A cysteine, set in a loop among prolines and positively charged side chains, marks this site on the target, the bacterial large ribosomal subunit protein uL24. The binder is an antibody Fv.

Target sequence: MGDKIHIKRDDLVLVLSGRDKGKTGIVLKVYPKKKRAVVQGVNFIKKHMRPRSATEQGGIIEMEGTIHVSNLKLICPKCNRPTRISRRKLETGFSVRVCKKCGEVVERS

Starting design: VH: QVQLVQSGAEVKKPGASVKVSCKAFGYTFTEYLIHWVRQAPGQGLEWVGWISGSSGKTNYAQKFQGRVTMTRDTSISTAYMELSRLRSDDTAVYYCARPPLKPEGSSIWGQGTMVTVSS VL: DIQMTQSPSSVSASVGDRVTIACRASESIDTLLNWYQQRPGKAPQLLIYAASLLASGVPSRFSGSGSGTDFTLTINSLQPEDFATYYCQQTLDLPQTFGGGTKLEIK

Predicted structure:
């Protein structure tokens, strides 16, 4: 658990590569171990759902798949520019992300 | 209610300076940038620069570099923009704005300050 | 500097019409574009950010699309309060330049 992911749930991100390159979306979920995330409106996949009971109908549904976090760049909520982050440790011991383009803390208030 | 309130209209002669204030209410001033945007009469919007509420770090459009100075006073939650060596083509309404925040996507603009530069 | 070109400079339309306003960047800005509405005598108000995301409190008749260099603001079923001037702004790089504006007038 020592590796830090540069994005968090609820961040706005820019997709850097792949079929969704140039799209923006809100991060819905992050999978730290796999270094993947679910981004709203990005990487739709078809998933085959098997029946769970005698009365349940299976089928094919569309849902957002995952995308590797290396393909995502934070859009800074303060300056609205795509940015890399640095980290700063607060006196409380918490680490916060800092926008490398404007120098502001990018955590939600 | 979150708002930005600007100082009143100014009339200046060419060569003078003007300092416009922008006071923040209803939010933590030091957590945001303040952008300055101007609009000449009947014209479009022009980005002047921004200042960080916390650090005081600034970035100015090249056109204004050397004539504009942005400052802030965190104790009264106020940003300032000073424009020197005024010309008649600096006549405009000057707005301060807090940029939109994700996920709400809202932005807050001051009411604007008319600066008239005439001989 | 990244130049932003809006077209048309003005458009006349009636209540209930569908209007489309274009904005073009001099180089790719991905989706890093805001749209603003400015009513006469008032400060601008944000409509759309990141090319297609609706700002808080903005009616769903407003929509934005595009990526790269070509962007569109669409207003479905115009209302009387929609007669205003509209500006795009790129947010990729400094200075964060605006388009020249599109004035939407009542026919």
């Amino acid at each position: 658990m020592g590796d830090k992911i540069h994005i968090k749930r609820d961040d706005l991100v820019l997709v850097l590569s792949g079929r969704d390159k140039g799209k923006t979306g809100i991060v819905l979920k992050v999978y730290p171990k796999k270094k993947r995330a679910v981004v709203q409106g990005v990487n739709f996949i078809k998933k085959h759902m098997r029946p769970r009971s005698a009365t349940e109908q299976g089928g094919i549904i569309e849902m957002e798949g995952t995308i590797h976090v290396s393909n995502l760049k934070l859009i800074c909520p303060k300056c609205n520019r795509p940015t890399r982050i640095s980290r700063r440790k607060l006196e409380t011991g918490f680490s916060v992300r800092v926008c490398k383009k404007c120098g502001e803390v990018v955590e939600r208030s | 209610q979150v708002q930005l309130v600007q100082s009143g209209a100014e009339v200046k002669k060419p060569g003078a300076s003007v300092k416009v204030s922008c006071k923040a209410f209803g939010y933590t001033f030091t957590e945001y940038l303040i952008h300055w945007v101007r609009q000449a009469p009947g014209q479009g919007l022009e980005w002047v620069g921004w200042i960080s509420g916390s650090s005081g770090k600034t970035n100015y459009a090249q056109k204004f570099q050397g004539r504009v100075t942005m400052t802030r006073d965190t104790s009264i939650s106020t940003a300032y923009m000073e424009l020197s060596r005024l010309r008649s083509d600096d006549t405009a309404v000057y707005y301060c704005a807090r940029p939109p925040l994700k996920p709400e996507g809202s932005s807050i603009w001051g009411q604007g300050t008319m600066v008239t530069v005439s001989s | 500097d990244i130049q932003m070109t809006q077209s048309p400079s003005s458009v006349s339309a009636s209540v209930g019409d569908r209007v489309t306003i274009a904005c073009r960047a001099s180089e790719s800005i991905d989706t890093l574009l805001n749209w603003y509405q400015q009513r006469p005598g008032k400060a601008p108000q944000l409509l759309i950010y990141a090319a297609s995301l609706l700002a808080s409190g903005v009616p769903s008749r407003f929509s934005g699309s595009g990526s790269g260099t070509d962007f569109t603001l669409t207003i479905n079923s115009l209302q009387p309060e929609d007669f205003a001037t509209y500006y795009c702004q790129q947010t990729l790089d400094l200075p964060q330049t605006f388009g020249g504006g599109t004035k939407l007038e009542i026919k």

Residues are numbered sequentially along each chain, not by an antibody scheme. Every structure and outcome here is a computed prediction, untested by experiment.

At the start, the heavy chain meets target Lys78, Cys79, Cys102 and Glu104. The light chain covers the target loop from Cys79 to Pro82 and nearby strand residues, including Leu12, Leu14 and Thr24. Each trial mutates the best design so far, the incumbent, and is compared with it.

Does light-chain D30F compromise binding relative to the incumbent?

No, it is predicted to roughly match it, and the starting design stays. In CDR-L1, Asp30 rests against target Leu14, while phenylalanine also reaches Gly22. That gain may be offset nearby: light-chain Thr31 loses its hydrogen bond to target Gly22, and light-chain Tyr49 and Ala50 lose their strand contacts.

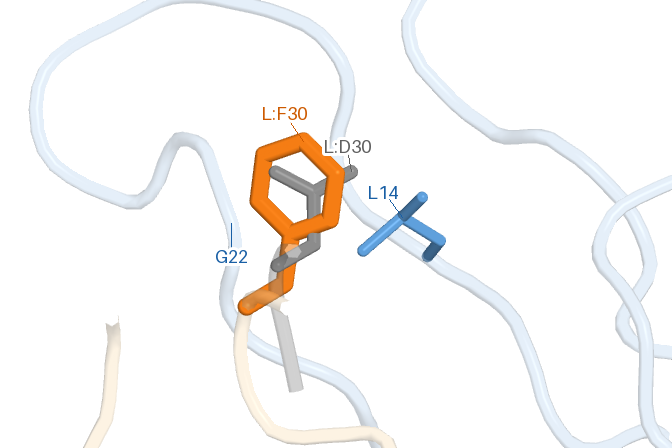
Light-chain D30F, with the old side chain gray, the new one orange, and target Leu14 and Gly22 blue. Here and below, any dashes link polar atoms that lie close in one sampled model; some don't hold up in repeat predictions, and the text doesn't count them.

Is the heavy-chain P100Y variant better, worse or a tie?

Far better, by prediction, and it becomes the incumbent. This CDR-H3 proline only grazes target Pro77 and Asn80, whereas tyrosine lies against Pro77, Lys78 and Arg108. Heavy-chain Leu101 also gains a backbone-to-backbone hydrogen bond with target Pro77. An aromatic face plausibly suits a proline ring and the long stems of basic side chains, and removing the binder's proline may free its backbone to pair.

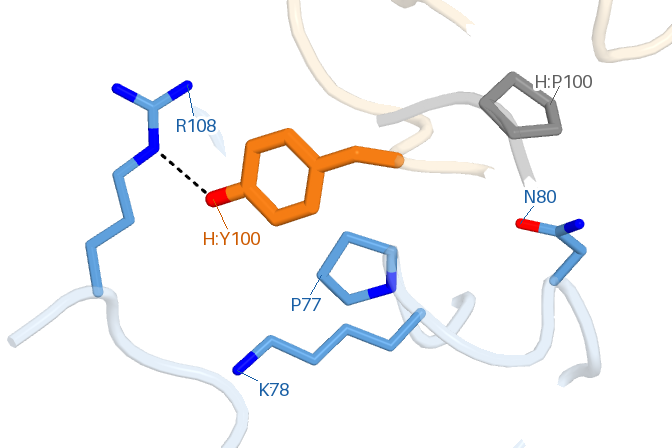
Heavy-chain P100Y with target Pro77, Lys78, Asn80 and Arg108.

Would light-chain T31V with Y49W count as affinity maturation?

No, predicted affinity erodes sharply, and neither mutation is kept. Valine still touches target Thr24 but cannot make the hydrogen bond that light-chain Thr31 now forms with it. In the framework, tryptophan meets target Leu12 as tyrosine does, while heavy-chain Pro103 loses target Asp10. Neither mutation can be blamed alone.

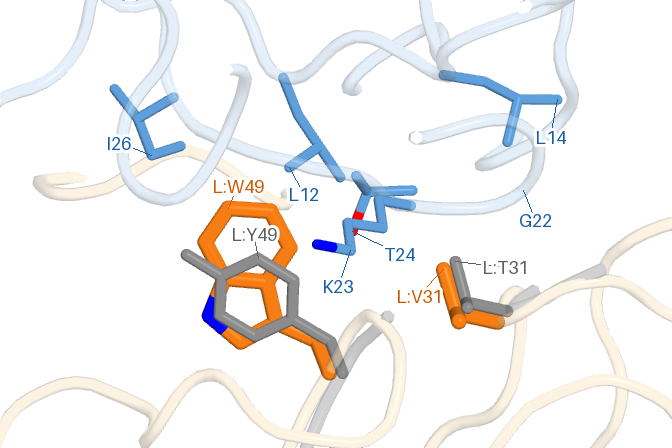
Light-chain T31V and Y49W with target Leu12, Gly22, Thr24 and their neighbors.

Could light-chain L32Y cost the binder some of its grip?

Yes, the modelled grip loosens greatly, so leucine stays. This CDR-L1 residue nestles against target Ile75 and Pro82, a nonpolar pairing. With tyrosine the binder cannot be placed reliably, perhaps because the longer, polar-tipped side chain does not fit.

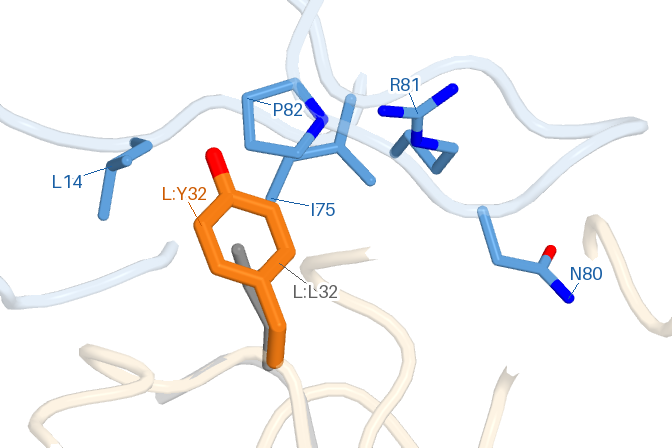
Light-chain L32Y laid onto the earlier design's pose, with target Leu14, Ile75, Asn80, Arg81 and Pro82.

Should I expect heavy-chain P99E with light-chain L92F to boost binding?

Yes, a boost is predicted, and both mutations are carried forward. In CDR-H3, glutamate only brushes target Pro77, Lys78 and Asn80, as proline does. In CDR-L3, phenylalanine keeps leucine's contact with target Pro82 but drops the backbone hydrogen bond to Arg81. Light-chain Gln96 also loses its bond to target Cys79. These contacts do not explain the gain, and the credit cannot be divided.

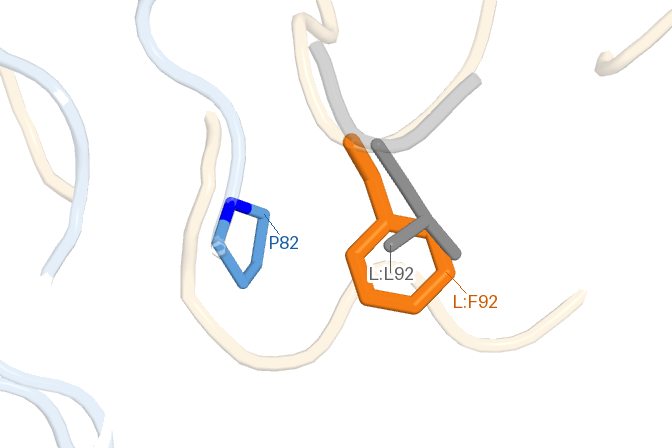
Light-chain L92F beside target Pro82.

Do heavy-chain Y100R and L101Y together compromise binding?

Yes, severely in the prediction, and the incumbent stands. No dependable bound arrangement replaces the contacts of heavy-chain Tyr100 and Leu101 around target Pro77. Arginine may be repelled by target Lys78 and Arg108, or the new tyrosine may crowd the loop.

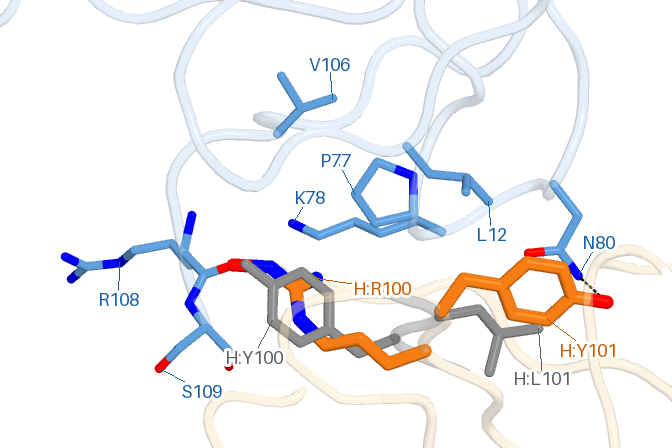
Heavy-chain Y100R and L101Y with target residues including Pro77, Lys78, Asn80 and Arg108.

Which tag fits light-chain F92E with L94T: better, worse or tie?

Worse, by a wide computed margin, so both are dropped. Light-chain Phe92 and Leu94 cover target Pro82 and Arg81 respectively, and the variant's placement is uncertain. Trading nonpolar surface for polar groups is a plausible cause, though the two effects are not separated.

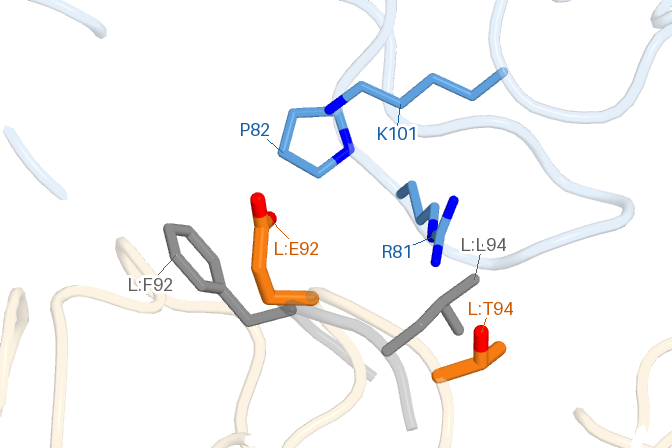
Light-chain F92E and L94T with target Arg81, Pro82 and Lys101.

Would heavy-chain Y100D be an affinity-maturing change?

No, it erodes predicted affinity, and tyrosine stays. Aspartate only skims target Pro77 and Lys78 and loses Arg108, while heavy-chain Lys102 loses a salt bridge to target Asp11. A negative charge looks attractive beside basic residues, but apparently cannot replace the ring's broad contact.

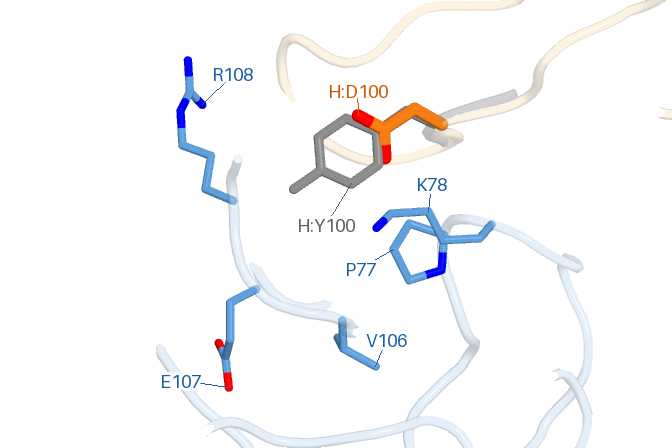
Heavy-chain Y100D with target Pro77, Lys78, Val106, Glu107 and Arg108.

Could light-chain T91V loosen the binder's grip?

Yes, the predicted grip slackens, and threonine is retained. Both side chains touch target Asn80 from CDR-L3, but only threonine hydrogen-bonds to its backbone. Light-chain Phe92 also slips off target Pro82. Since valine has nearly the same shape as threonine, the missing hydroxyl is the likely cause.

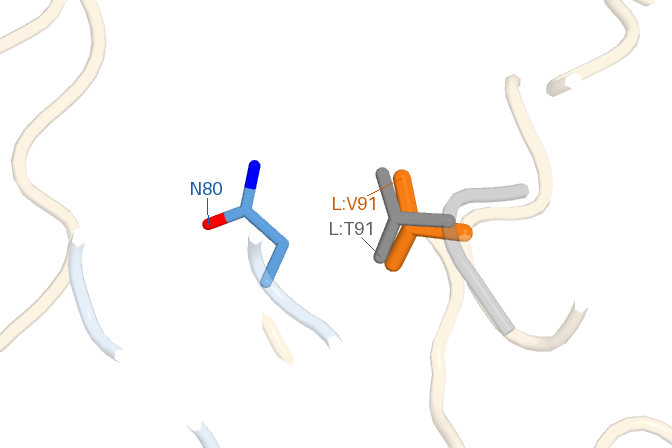
Light-chain T91V beside target Asn80.

Should I expect a boost from light-chain A50S?

No, expect a steep decline in modelled binding, so alanine stays. In the incumbent, this CDR-L2 residue touches target Leu12. Serine finds no lasting contact, and light-chain Phe92 loses target Pro82. A hydroxyl is costly to bury without a partner, which may explain why so small a change matters.

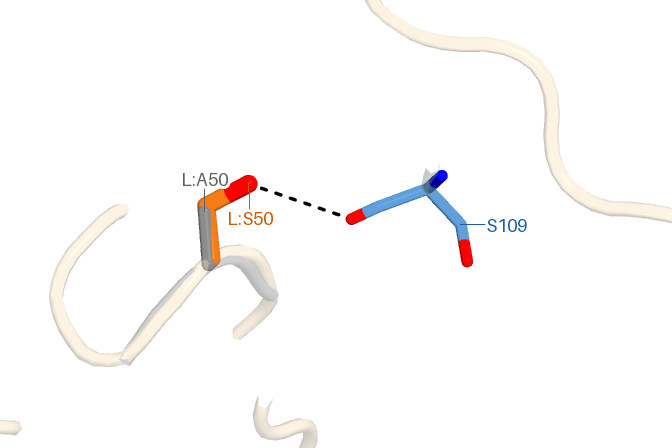
Light-chain A50S, with the old binder laid onto the new pose and target Ser109 drawn.

Does heavy-chain E99I with light-chain D30V compromise binding?

Yes, predicted binding falls a long way, and neither is kept. Local contacts change little: isoleucine skirts target Pro77, Lys78 and Asn80, and valine still meets Leu14 and Gly22. Among shifts elsewhere, heavy-chain Tyr32 loses target Lys78, and heavy-chain Lys102 approaches the like charge of target Arg97. Removing two acids near a basic target may hurt, but their shares are unknown.

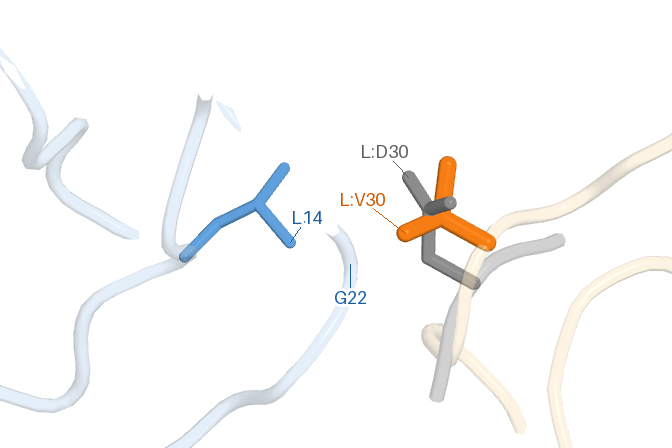
Light-chain D30V with target Leu14 and Gly22.

Does heavy-chain E99L rate as better, worse or a tie?

Worse, as computed, so glutamate stays. Leucine makes the same glancing contacts with target Pro77, Lys78 and Asn80, so these do not explain the drop. Heavy-chain Lys102 again nears target Arg97, and light-chain Phe92 leaves target Pro82. Glutamate may help indirectly, through charge or loop shape.

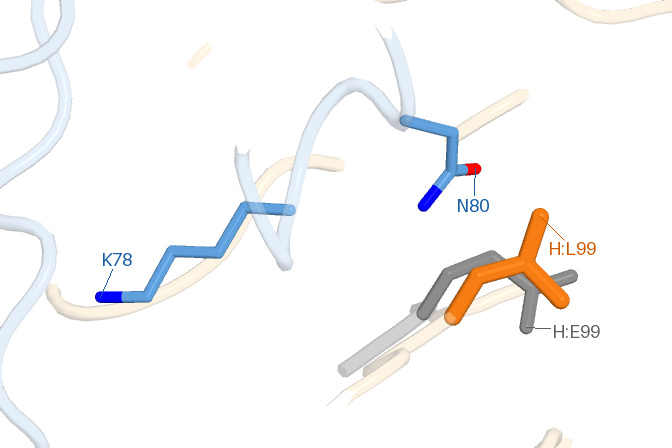
Heavy-chain E99L with target Lys78 and Asn80.

Would light-chain F92S mature affinity?

No, computed affinity drops heavily, and phenylalanine is retained. Its ring lies against target Pro82, while the serine variant has no trustworthy placement. This single mutation suggests that the position needs a sizeable nonpolar side chain.

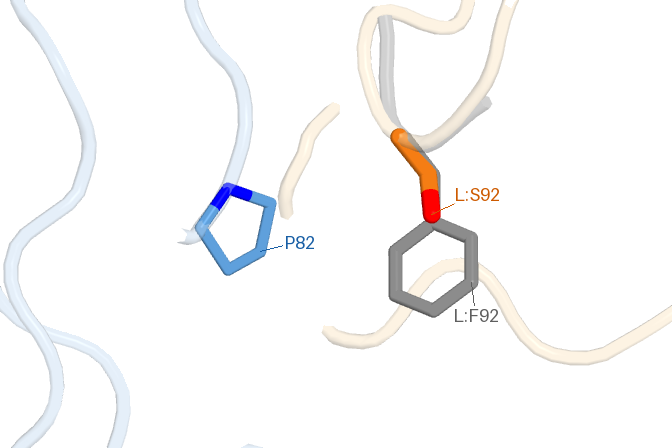
Light-chain F92S laid onto the earlier design's pose, beside target Pro82.

Could heavy-chain Y100N cost the binder some grip?

Yes, a great deal in the prediction, and the incumbent holds. Asparagine gives up tyrosine's contacts with target Pro77, Lys78 and Arg108 and merely brushes Ser109. The binder shifts, and heavy-chain Pro103 leaves target Ile26. Like aspartate, asparagine seems too small to span this surface.

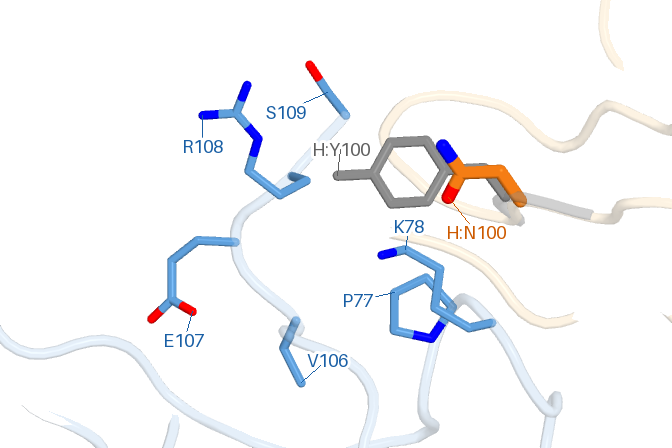
Heavy-chain Y100N with target residues including Pro77, Lys78, Arg108 and Ser109.

Should I expect light-chain D93E to boost binding?

No, expect essentially no change, and aspartate stays. Its salt bridge from CDR-L3 to target Arg81 gives way to a faint contact with glutamate. The predicted tie suggests that the bridge adds little, or that a nearby negative charge is enough.

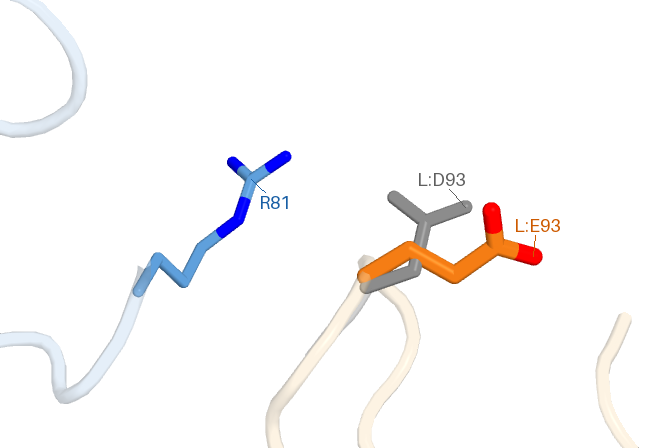
Light-chain D93E beside target Arg81.

Does light-chain T31G compromise binding relative to the incumbent?

No, it is a predicted improvement, and it is kept. Threonine touches and hydrogen-bonds to target Thr24, whereas glycine bonds backbone to backbone with Gly22. Light-chain Ala50 gains its own backbone hydrogen bond to target Thr24. Removing the side chain probably lets the light chain settle closer to the strand, which the valine tried earlier would not allow.

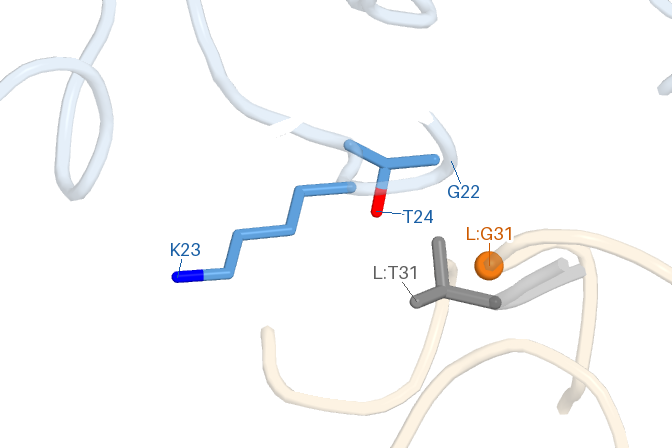
Light-chain T31G with target Gly22, Lys23 and Thr24.

Which design ranks highest overall?

The one carrying heavy-chain P99E and P100Y with light-chain T31G and L92F. It is predicted to bind far better than the start, and its interface is modelled with confidence.

Final design: VH: QVQLVQSGAEVKKPGASVKVSCKAFGYTFTEYLIHWVRQAPGQGLEWVGWISGSSGKTNYAQKFQGRVTMTRDTSISTAYMELSRLRSDDTAVYYCAREYLKPEGSSIWGQGTMVTVSS VL: DIQMTQSPSSVSASVGDRVTIACRASESIDGLLNWYQQRPGKAPQLLIYAASLLASGVPSRFSGSGSGTDFTLTINSLQPEDFATYYCQQTFDLPQTFGGGTKLEIK

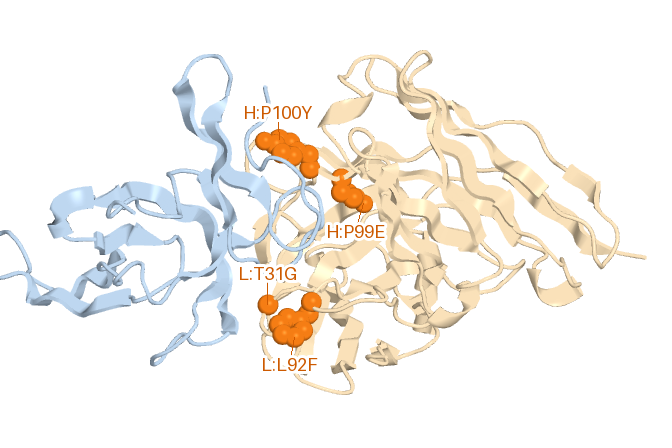
The whole final complex, with the target pale blue, the binder pale orange and side chains that differ from the start as orange spheres.

What does this target want from a binder?

The predictions favor broad side chains at both ends of the target loop from Pro77 to Pro82. Heavy-chain Tyr100 covers target Pro77, Lys78 and Arg108, and outranks proline, aspartate and asparagine. Light-chain Leu32 and Phe92 supply nonpolar cover for target Pro82. Along the loop, the favored design hydrogen-bonds to the target's backbone through heavy-chain Leu101 and the hydroxyl of light-chain Thr91.

Against the strands, the predictions favor small residues, light-chain Gly31 and Ala50, whose backbones can reach target Gly22 and Thr24. They also prefer glutamate to leucine at heavy-chain 99, and tolerate phenylalanine at light-chain 30 and either acid at light-chain 93. They advise against a short polar side chain at heavy-chain 100 and, in the light chain, against tyrosine at 32, valine at 91 and serine at 50 or 92.